# Nanobody mutations against a Lokiarchaeota gelsolin-like protein

The target was a gelsolin-like domain-containing protein from Candidatus Lokiarchaeota archaeon.

Target sequence: MEAELKDYAVYKLDSESEEFEELHTEGKLLTNFLNSDSVLIFLDQLSKVLWLWHGANTTPRLKFIAARKSPNLRDRVAIDYKISAIDENREPERFKLLVGLK

Starting nanobody, numbered sequentially like the target: EVQLVESGGGLVQPGGSLRLSCAASGRISEDDFMAWFRQAPGQEREFVAGIVLEVDLLLYADSVRGRFTNSRDNSKNTLYLQMNSLRAEDTAVYYCAAAKGGDGIFTDGGDKRAYWGQGTLVTVSS

Backbone model:
Amino acid sequence: MEAELKDYAVYKLDSESEEFEELHTEGKLLTNFLNSDSVLIFLDQLSKVLWLWHGANTTPRLKFIAARKSPNLRDRVAIDYKISAIDENREPERFKLLVGLK
Amino acid sequence: EVQLVESGGGLVQPGGSLRLSCAASGRISEDDFMAWFRQAPGQEREFVAGIVLEVDLLLYADSVRGRFTNSRDNSKNTLYLQMNSLRAEDTAVYYCAAAKGGDGIFTDGGDKRAYWGQGTLVTVSS
Repeated sequence: MEAELKDYAVYKLDSESEEFEELHTEGKLLTNFLNSDSVLIFLDQLSKVLWLWHGANTTPRLKFIAARKSPNLRDRVAIDYKISAIDENREPERFKLLVGLK
Repeated sequence: EVQLVESGGGLVQPGGSLRLSCAASGRISEDDFMAWFRQAPGQEREFVAGIVLEVDLLLYADSVRGRFTNSRDNSKNTLYLQMNSLRAEDTAVYYCAAAKGGDGIFTDGGDKRAYWGQGTLVTVSS
């Protein structure tokens, strides 16, 4: 139960570079990173899931790029994790608990 | 080179169902993307549903989410689109597409990297 305090990470897809960039989460609520214009990945060590979160305003093209880049990120930071796509306003309970979303 | 052949279109009443098939011949690799697009008369072609083959990740346009389901048969190199609760606005020619190593099916910037079928017509009318 008392695993590492840094059991999570947040990554944002940069649409110009088409790469996921790690965000600095120190001292911030995870909900602060949720942005309807962004595609994000949340690393969930307890569930062994990378949550691929789609902001409500994101395009199919951006979601496609994110999906294609997500296995490369998983293999670098979270090998053996499952990648699960979720949409803004349709998040599952486990994701809500991870980020503190009500 | 990849050739894509769609089938399963037809005339159906609102609220009805159809299943579209896309048979792929030639090489489809795990890092490819396959998708369904549709185009109604006088409209631009629009994304409907797709799958990222490496991770079996399914993507849907908001207009079809909950009504359409993408799936594939790996042994037959075939992509399916199950369309339920059809509405008149779903009337269109449906195209199967595959993108090899890029996003050319969204930008049309790489014709040699995107493959398109000839389309199958779906008409939803009472």

All structures and outcomes here were predicted by computation, and none was measured in an experiment.

## Step 1: Asp32Thr + Phe33Asp + Phe106Ala

This variant was a poorer predicted binder than its parent, the starting design, and had no reliable pose. In the parent, Phe33 in CDR1 lay against target Phe64, while Phe106 in CDR3 covered the target's helical Pro60, Arg61 and Phe64. Asp32 made no lasting contact. Removing both rings probably left that largely nonpolar patch without a partner.

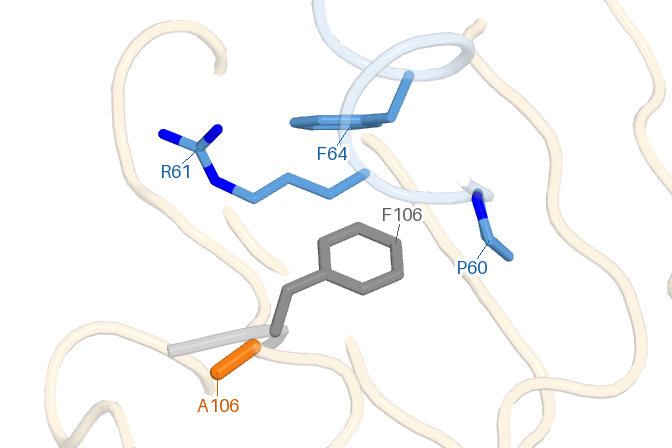
Phe106Ala overlaid on the parent's pose by target Pro60, Arg61 and Phe64, with the old side chain gray, the new orange and target residues blue. Throughout, dashed lines are the polar contacts of just the one model drawn; a bond that most other predictions lack is treated as absent in the text.

## Step 2: Asp31Gln + Phe33Trp + Val55Met

These mutations also gave a poorer predicted binder, which could not be placed confidently. The backbone of Asp31 in CDR1 had hydrogen-bonded to target Arg68, and Val55 in CDR2 had rested on target Pro71. Tryptophan and methionine kept positions 33 and 55 hydrophobic but may have fitted their sites badly.

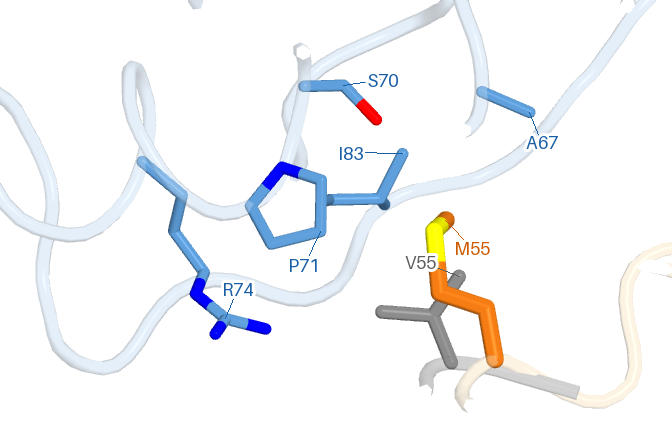
Val55Met near target Ala67, Pro71 and Ile83.

## Step 3: Val55Ala + Leu59Arg + Phe106Leu

The result was a far poorer predicted binder, with an uncertain pose. Two side chains that had touched the target shrank, and Leu59 in CDR2, previously against target Phe64, became charged. Arginine plausibly suited neither that ring nor the target's nearby Lys63.

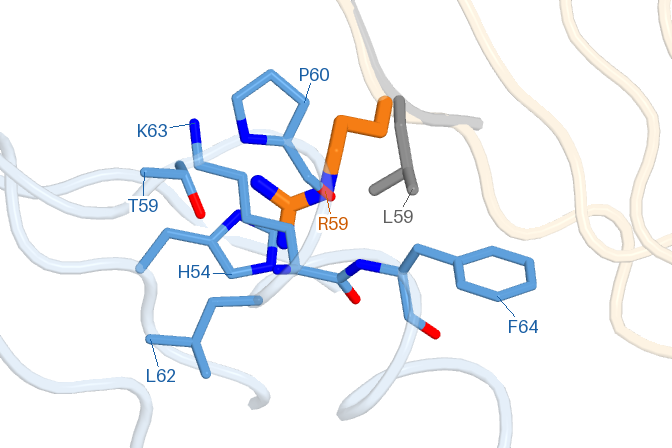
Leu59Arg overlaid on the parent's pose near target Lys63 and Phe64.

## Step 4: Glu54Phe + Leu59Glu + Phe106Asn

Again the variant was a far poorer predicted binder without a dependable pose. Glu54 in CDR2 had leaned on target Pro71. Any benefit of a ring there may have been swamped when two of target Phe64's hydrophobic partners turned polar. Neither charge at binder position 59 had worked in these combinations.

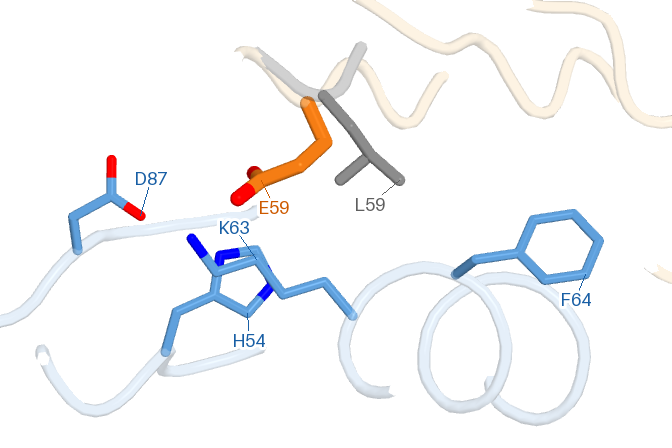
Leu59Glu overlaid on the parent's pose near target His54, Lys63 and Phe64.

## Step 5: Glu54Gln + Gly101Ser + Thr107Ile

This combination made a much poorer predicted binder and yielded no trustworthy pose. Besides Glu54's contact with target Pro71, little was directly at stake: CDR3 residues Gly101 and Thr107 had only grazed target Arg68 and Arg61, respectively. The contacts did not explain so large a drop.

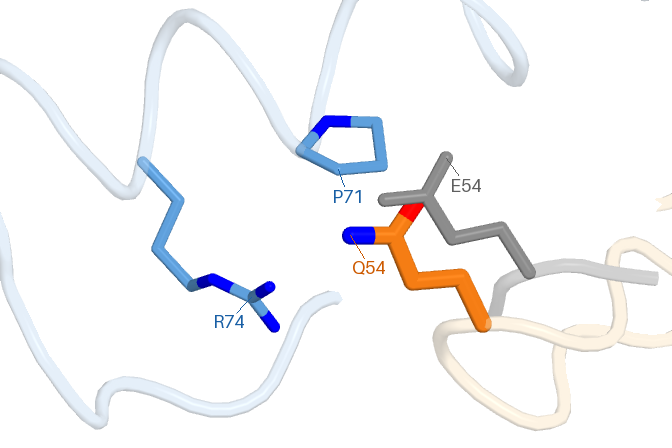
Glu54Gln near target Pro71 and Arg74.

## Step 6: Phe33Val + Val55Ile + Gly104Asp

This variant was a better predicted binder and became the parent. Val33 still met target Phe64, which gained contacts from the binder's Val52 and framework Phe47. Ile55 kept target Pro71 and reached Ile83 on a strand. In CDR3, where Gly104 had made no stable contact, Asp104 lay against target Arg61 and formed a salt bridge with it.

Binder Asp103 gave up its own bridge to Arg61 but also escaped the like charge of target Glu18, and binder Leu57 left target Ala67. A better-placed acid and wider hydrophobic coverage may both have helped, though the mutations were not separated.

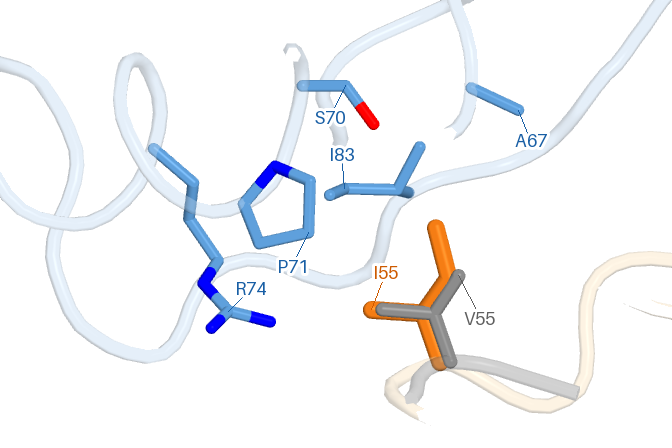
Val55Ile near target Ala67, Pro71 and Ile83.

## Step 7: Ile51Ala + Asp104Gly + Phe106Tyr

A far poorer predicted binder resulted. Restoring Gly104 erased the salt bridge to target Arg61, and Tyr106 held target Arg61 and Phe64 but lost Pro60. CDR2 position 51 only brushed Phe64 with either side chain. The two CDR3 losses were the likelier causes.

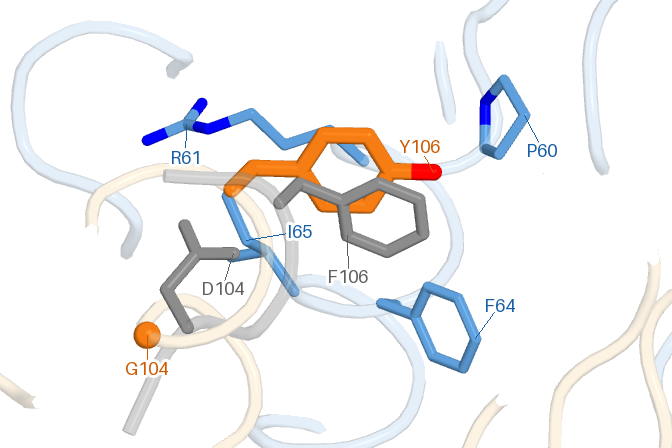
Phe106Tyr and Asp104Gly near target Pro60, Arg61 and Phe64.

## Step 8: Leu58Pro + Asp103Ile

The pair produced a better predicted binder and was carried forward. Asp103 had been left without a steady partner, whereas Ile103 hydrogen-bonded through its backbone to target Arg68, and the backbone of binder Asp31 picked up a bond to the same arginine. CDR2 position 58 stayed off the target before and after. Because the new bonds used backbone atoms, the gain may have reflected loop shape.

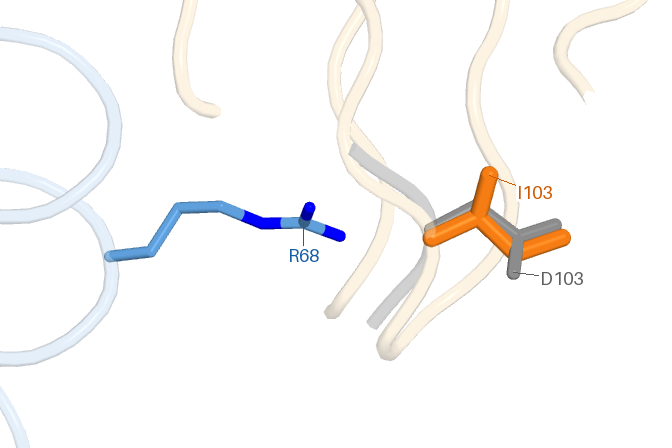
Asp103Ile beside target Arg68.

## Step 9: Glu54Tyr + Gly101Tyr + Ile105Pro

This variant was a far poorer predicted binder, and the parent was retained. Tyr54 touched target Pro71 as glutamate had, and Tyr101, like glycine, only skimmed Arg68. Pro105 in CDR3 met target Phe64, where Ile105 had had no steady contact, while binder Arg65 slipped off target Arg90. These modest changes did not account for the drop, although proline may have strained the loop.

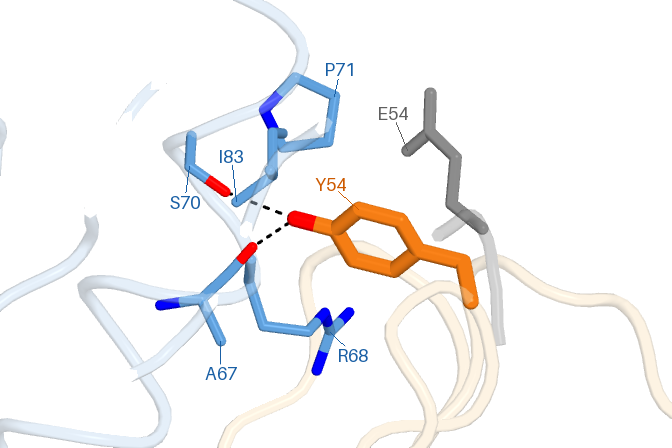
Glu54Tyr near target Ala67, Pro71 and Ile83.

## Step 10: Glu54Tyr + Gly101Tyr + Arg113Ile

This set gave a better predicted binder, which became the parent. The pose shifted and both tyrosines engaged. Tyr54 spread from target Pro71 onto Ala67 and Ile83 and hydrogen-bonded to the Ala67 backbone. Tyr101 lay across target Arg68 and Pro71, with its backbone bonded to Arg68. Tyrosine's broad ring suits both a proline face and an arginine's long side chain.

Binder Leu57 gained target His54 and Lys63, and Leu59 gained Pro60. In exchange, binder Asp31 and Val33 released Arg68, and Phe47 left Phe64. CDR3 position 113 made no stable contact with either side chain. Since step 9 had the same tyrosines, the difference lay in keeping Ile105, adding Ile113, or both.

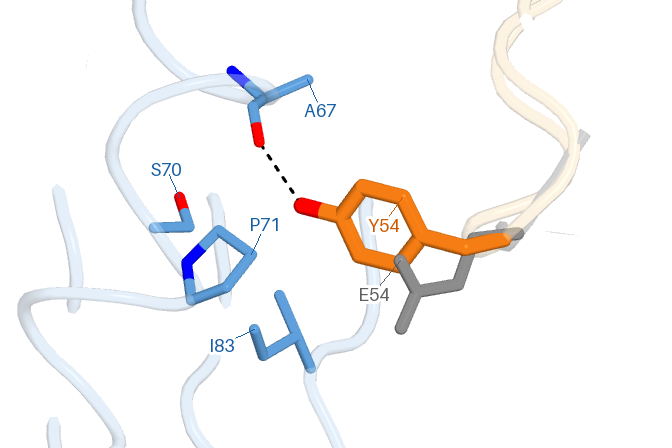
Glu54Tyr near target Ala67, Pro71 and Ile83, with the old binder overlaid on the new pose.

## Step 11: Gly102Asp + Ile105Pro + Gly109Arg

These CDR3 mutations left a much poorer predicted binder with no credible pose. In the parent, the Gly102 backbone bonded to target Arg68, Ile105 now rested on target Phe64, and Gly109 had no regular partner. Replacing two glycines and adding a proline may have denied the loop the shape those contacts required.

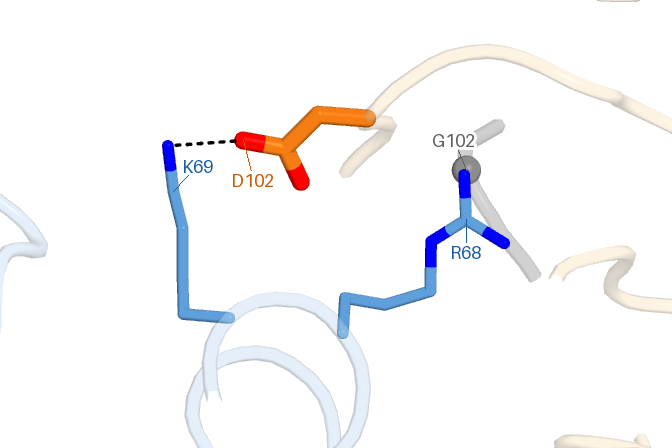
Gly102Asp near target Arg68 and Lys69.

## Step 12: Asp56Gly + Ala99Phe + Gly102Asp

The variant was a far poorer predicted binder, and its pose moved. Phe99 in CDR3 made a new contact with target Phe64, while CDR2 position 56 remained unengaged. Asp102 lost glycine's backbone bond and scarcely reached target Arg68, despite their opposite charges.

Binder Tyr54 lost both its packing and its hydrogen bond at target Ala67, and Leu57 left target His54. New contacts from binder Phe47, Ile55 and Leu57 apparently did not compensate.

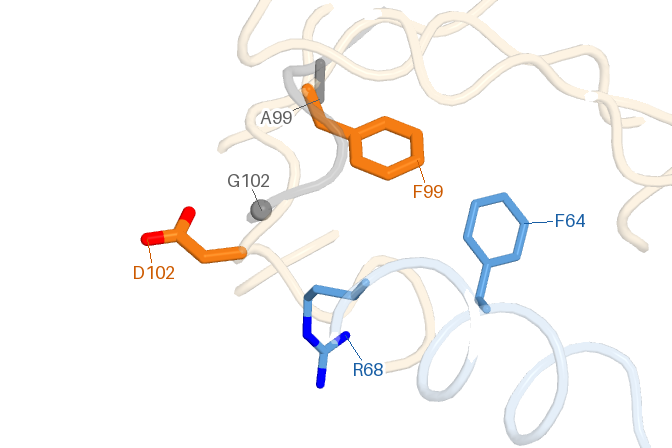
Gly102Asp and Ala99Phe near target Phe64 and Arg68.

## Step 13: Tyr54Arg + Phe106Asp

The double mutant was a much poorer predicted binder and could not be positioned reliably. It put charges in place of the rings at both ends of the site, one over target Ala67, Pro71 and Ile83, the other over Pro60, Arg61 and Phe64. Any attraction between Asp106 and Arg61 probably could not replace that packing.

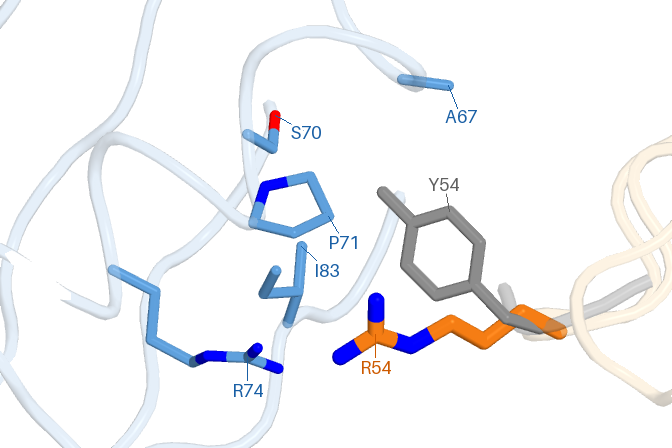
Tyr54Arg overlaid on the parent's pose near target Ala67, Pro71, Arg74 and Ile83.

## Step 14: Gly102Asp + Ile105Pro

This pair was also a far poorer predicted binder, with no settled pose. It altered the residues that met target Arg68 and Phe64, as in step 11, and showed that the earlier drop had not required Gly109Arg.

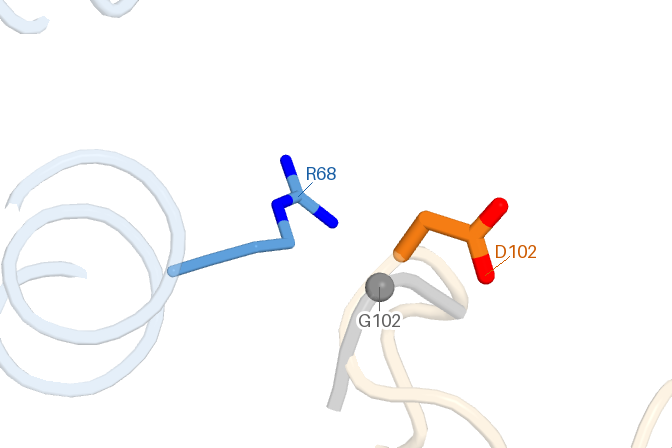
Gly102Asp beside target Arg68.

## Step 15: Gly102Asp + Gly109Arg

Here too the outcome was a far poorer predicted binder. Asp102 traded the backbone bond to target Arg68 for a glancing touch, Arg109 found no partner, and binder Leu57 lost target Lys63. Gly102Asp was common to steps 11, 12, 14 and 15, which suggested that the loop needed glycine's small size or flexibility there, although the mutation was never tried alone.

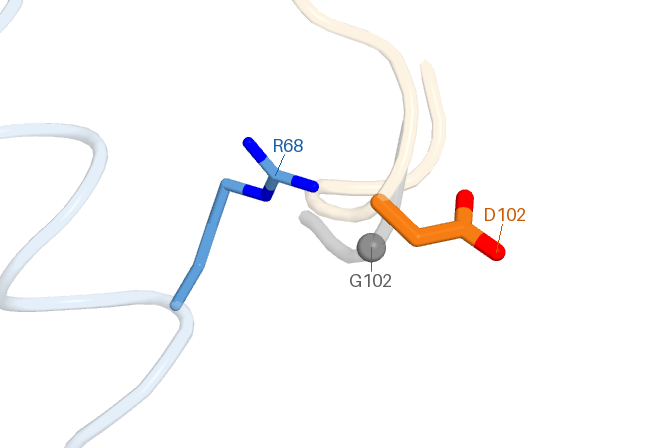
Gly102Asp next to target Arg68.

## Step 16: Tyr54Thr + Leu59Met + Tyr101Val

These mutations made a much poorer predicted binder. Thr54 and Val101 hardly reached target Pro71 and Arg68, respectively, and the tyrosines' hydrogen bonds disappeared. Met59 kept target Phe64 but not Pro60 or Lys63. Binder Leu57 lost target His54 and Lys63, and Gly102 lost its bond to Arg68.

Binder Asp32 gained a salt bridge to Arg68 and Ile55 met target Ala67, but these seemed inadequate substitutes for the rings' broad coverage.

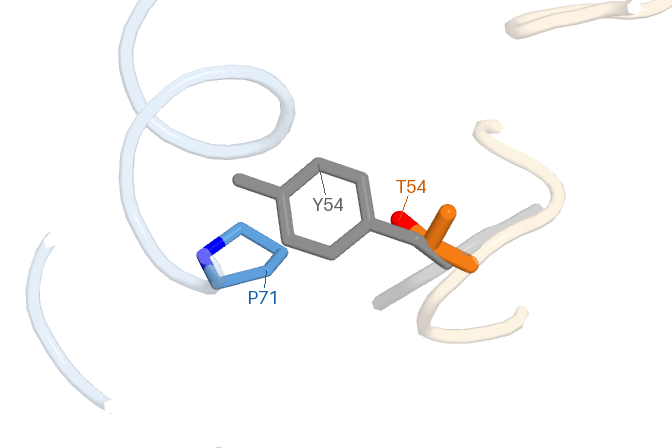
Tyr54Thr beside target Pro71, with the old binder overlaid on the new pose.

## Step 17: Tyr54Val + Ile55Trp + Phe106Gln

A far poorer predicted binder emerged, and its pose was uncertain. Ile55 had sat on the target's strand residues Ile83 and Ala85, where tryptophan may have been too bulky. Valine could not supply Tyr54's reach or hydroxyl, and glutamine removed the ring that had faced target Phe64.

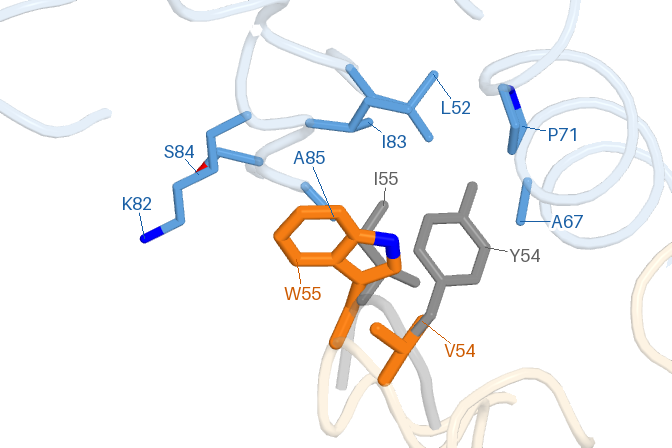
Ile55Trp and Tyr54Val overlaid on the parent's pose near target Ala67, Pro71, Ile83 and Ala85.

## Step 18: Leu59Met + Asp104Glu + Phe106Met

This variant was a far poorer predicted binder that lacked a convincing pose. Leu59 and Phe106 had shared target Pro60 and Phe64, while Asp104 bridged to target Arg61. The replacements preserved hydrophobicity and charge, so shape and side-chain length probably mattered too.

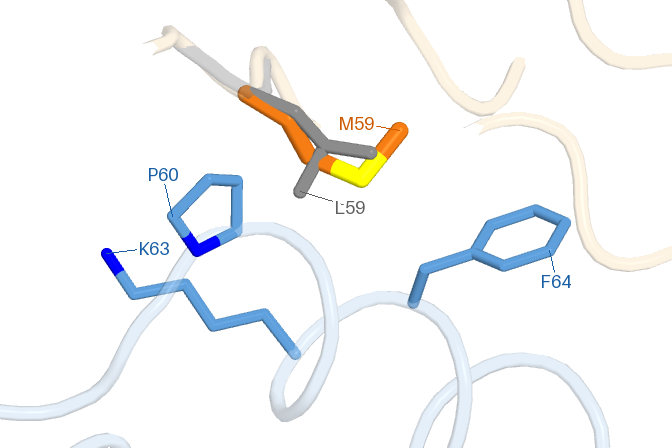
Leu59Met overlaid on the parent's pose near target Pro60, Lys63 and Phe64.

## The final design

The best design came from step 10. It was a far better predicted binder than the start, with a confidently modelled interface, and carried Phe33Val + Glu54Tyr + Val55Ile + Leu58Pro + Gly101Tyr + Asp103Ile + Gly104Asp + Arg113Ile.

Final sequence: EVQLVESGGGLVQPGGSLRLSCAASGRISEDDVMAWFRQAPGQEREFVAGIVLYIDLPLYADSVRGRFTNSRDNSKNTLYLQMNSLRAEDTAVYYCAAAKYGIDIFTDGGDKIAYWGQGTLVTVSS

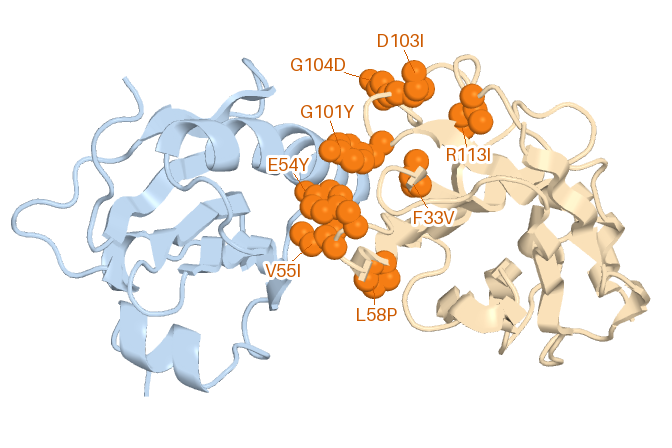
The whole final complex, with the target pale blue, the binder pale orange and side chains that differ from the start as orange spheres.

## What the predictions favored against this target

The predictions favored a close-fitting hydrophobic surface around target Phe64, supplied by binder Val33, Val52, Leu59, Ile105 and Phe106, with Phe47 on neighboring Pro60. Tyrosines at binder positions 54 and 101 covered target Ala67, Arg68 and Pro71, while the branched Ile55 and Leu57 reached target Ile83, Ala85, His54 and Lys63.

The target's two interface arginines were served differently. Arg61 took a salt bridge from binder Asp104, whereas Arg68 took hydrogen bonds from the backbones of Tyr101 and Gly102.

The predictions disfavored variants that replaced the binder's Phe106, Leu59 or either tyrosine, or that introduced Asp102 or Pro105. Every step combined several mutations, so these position-by-position preferences remained inferences.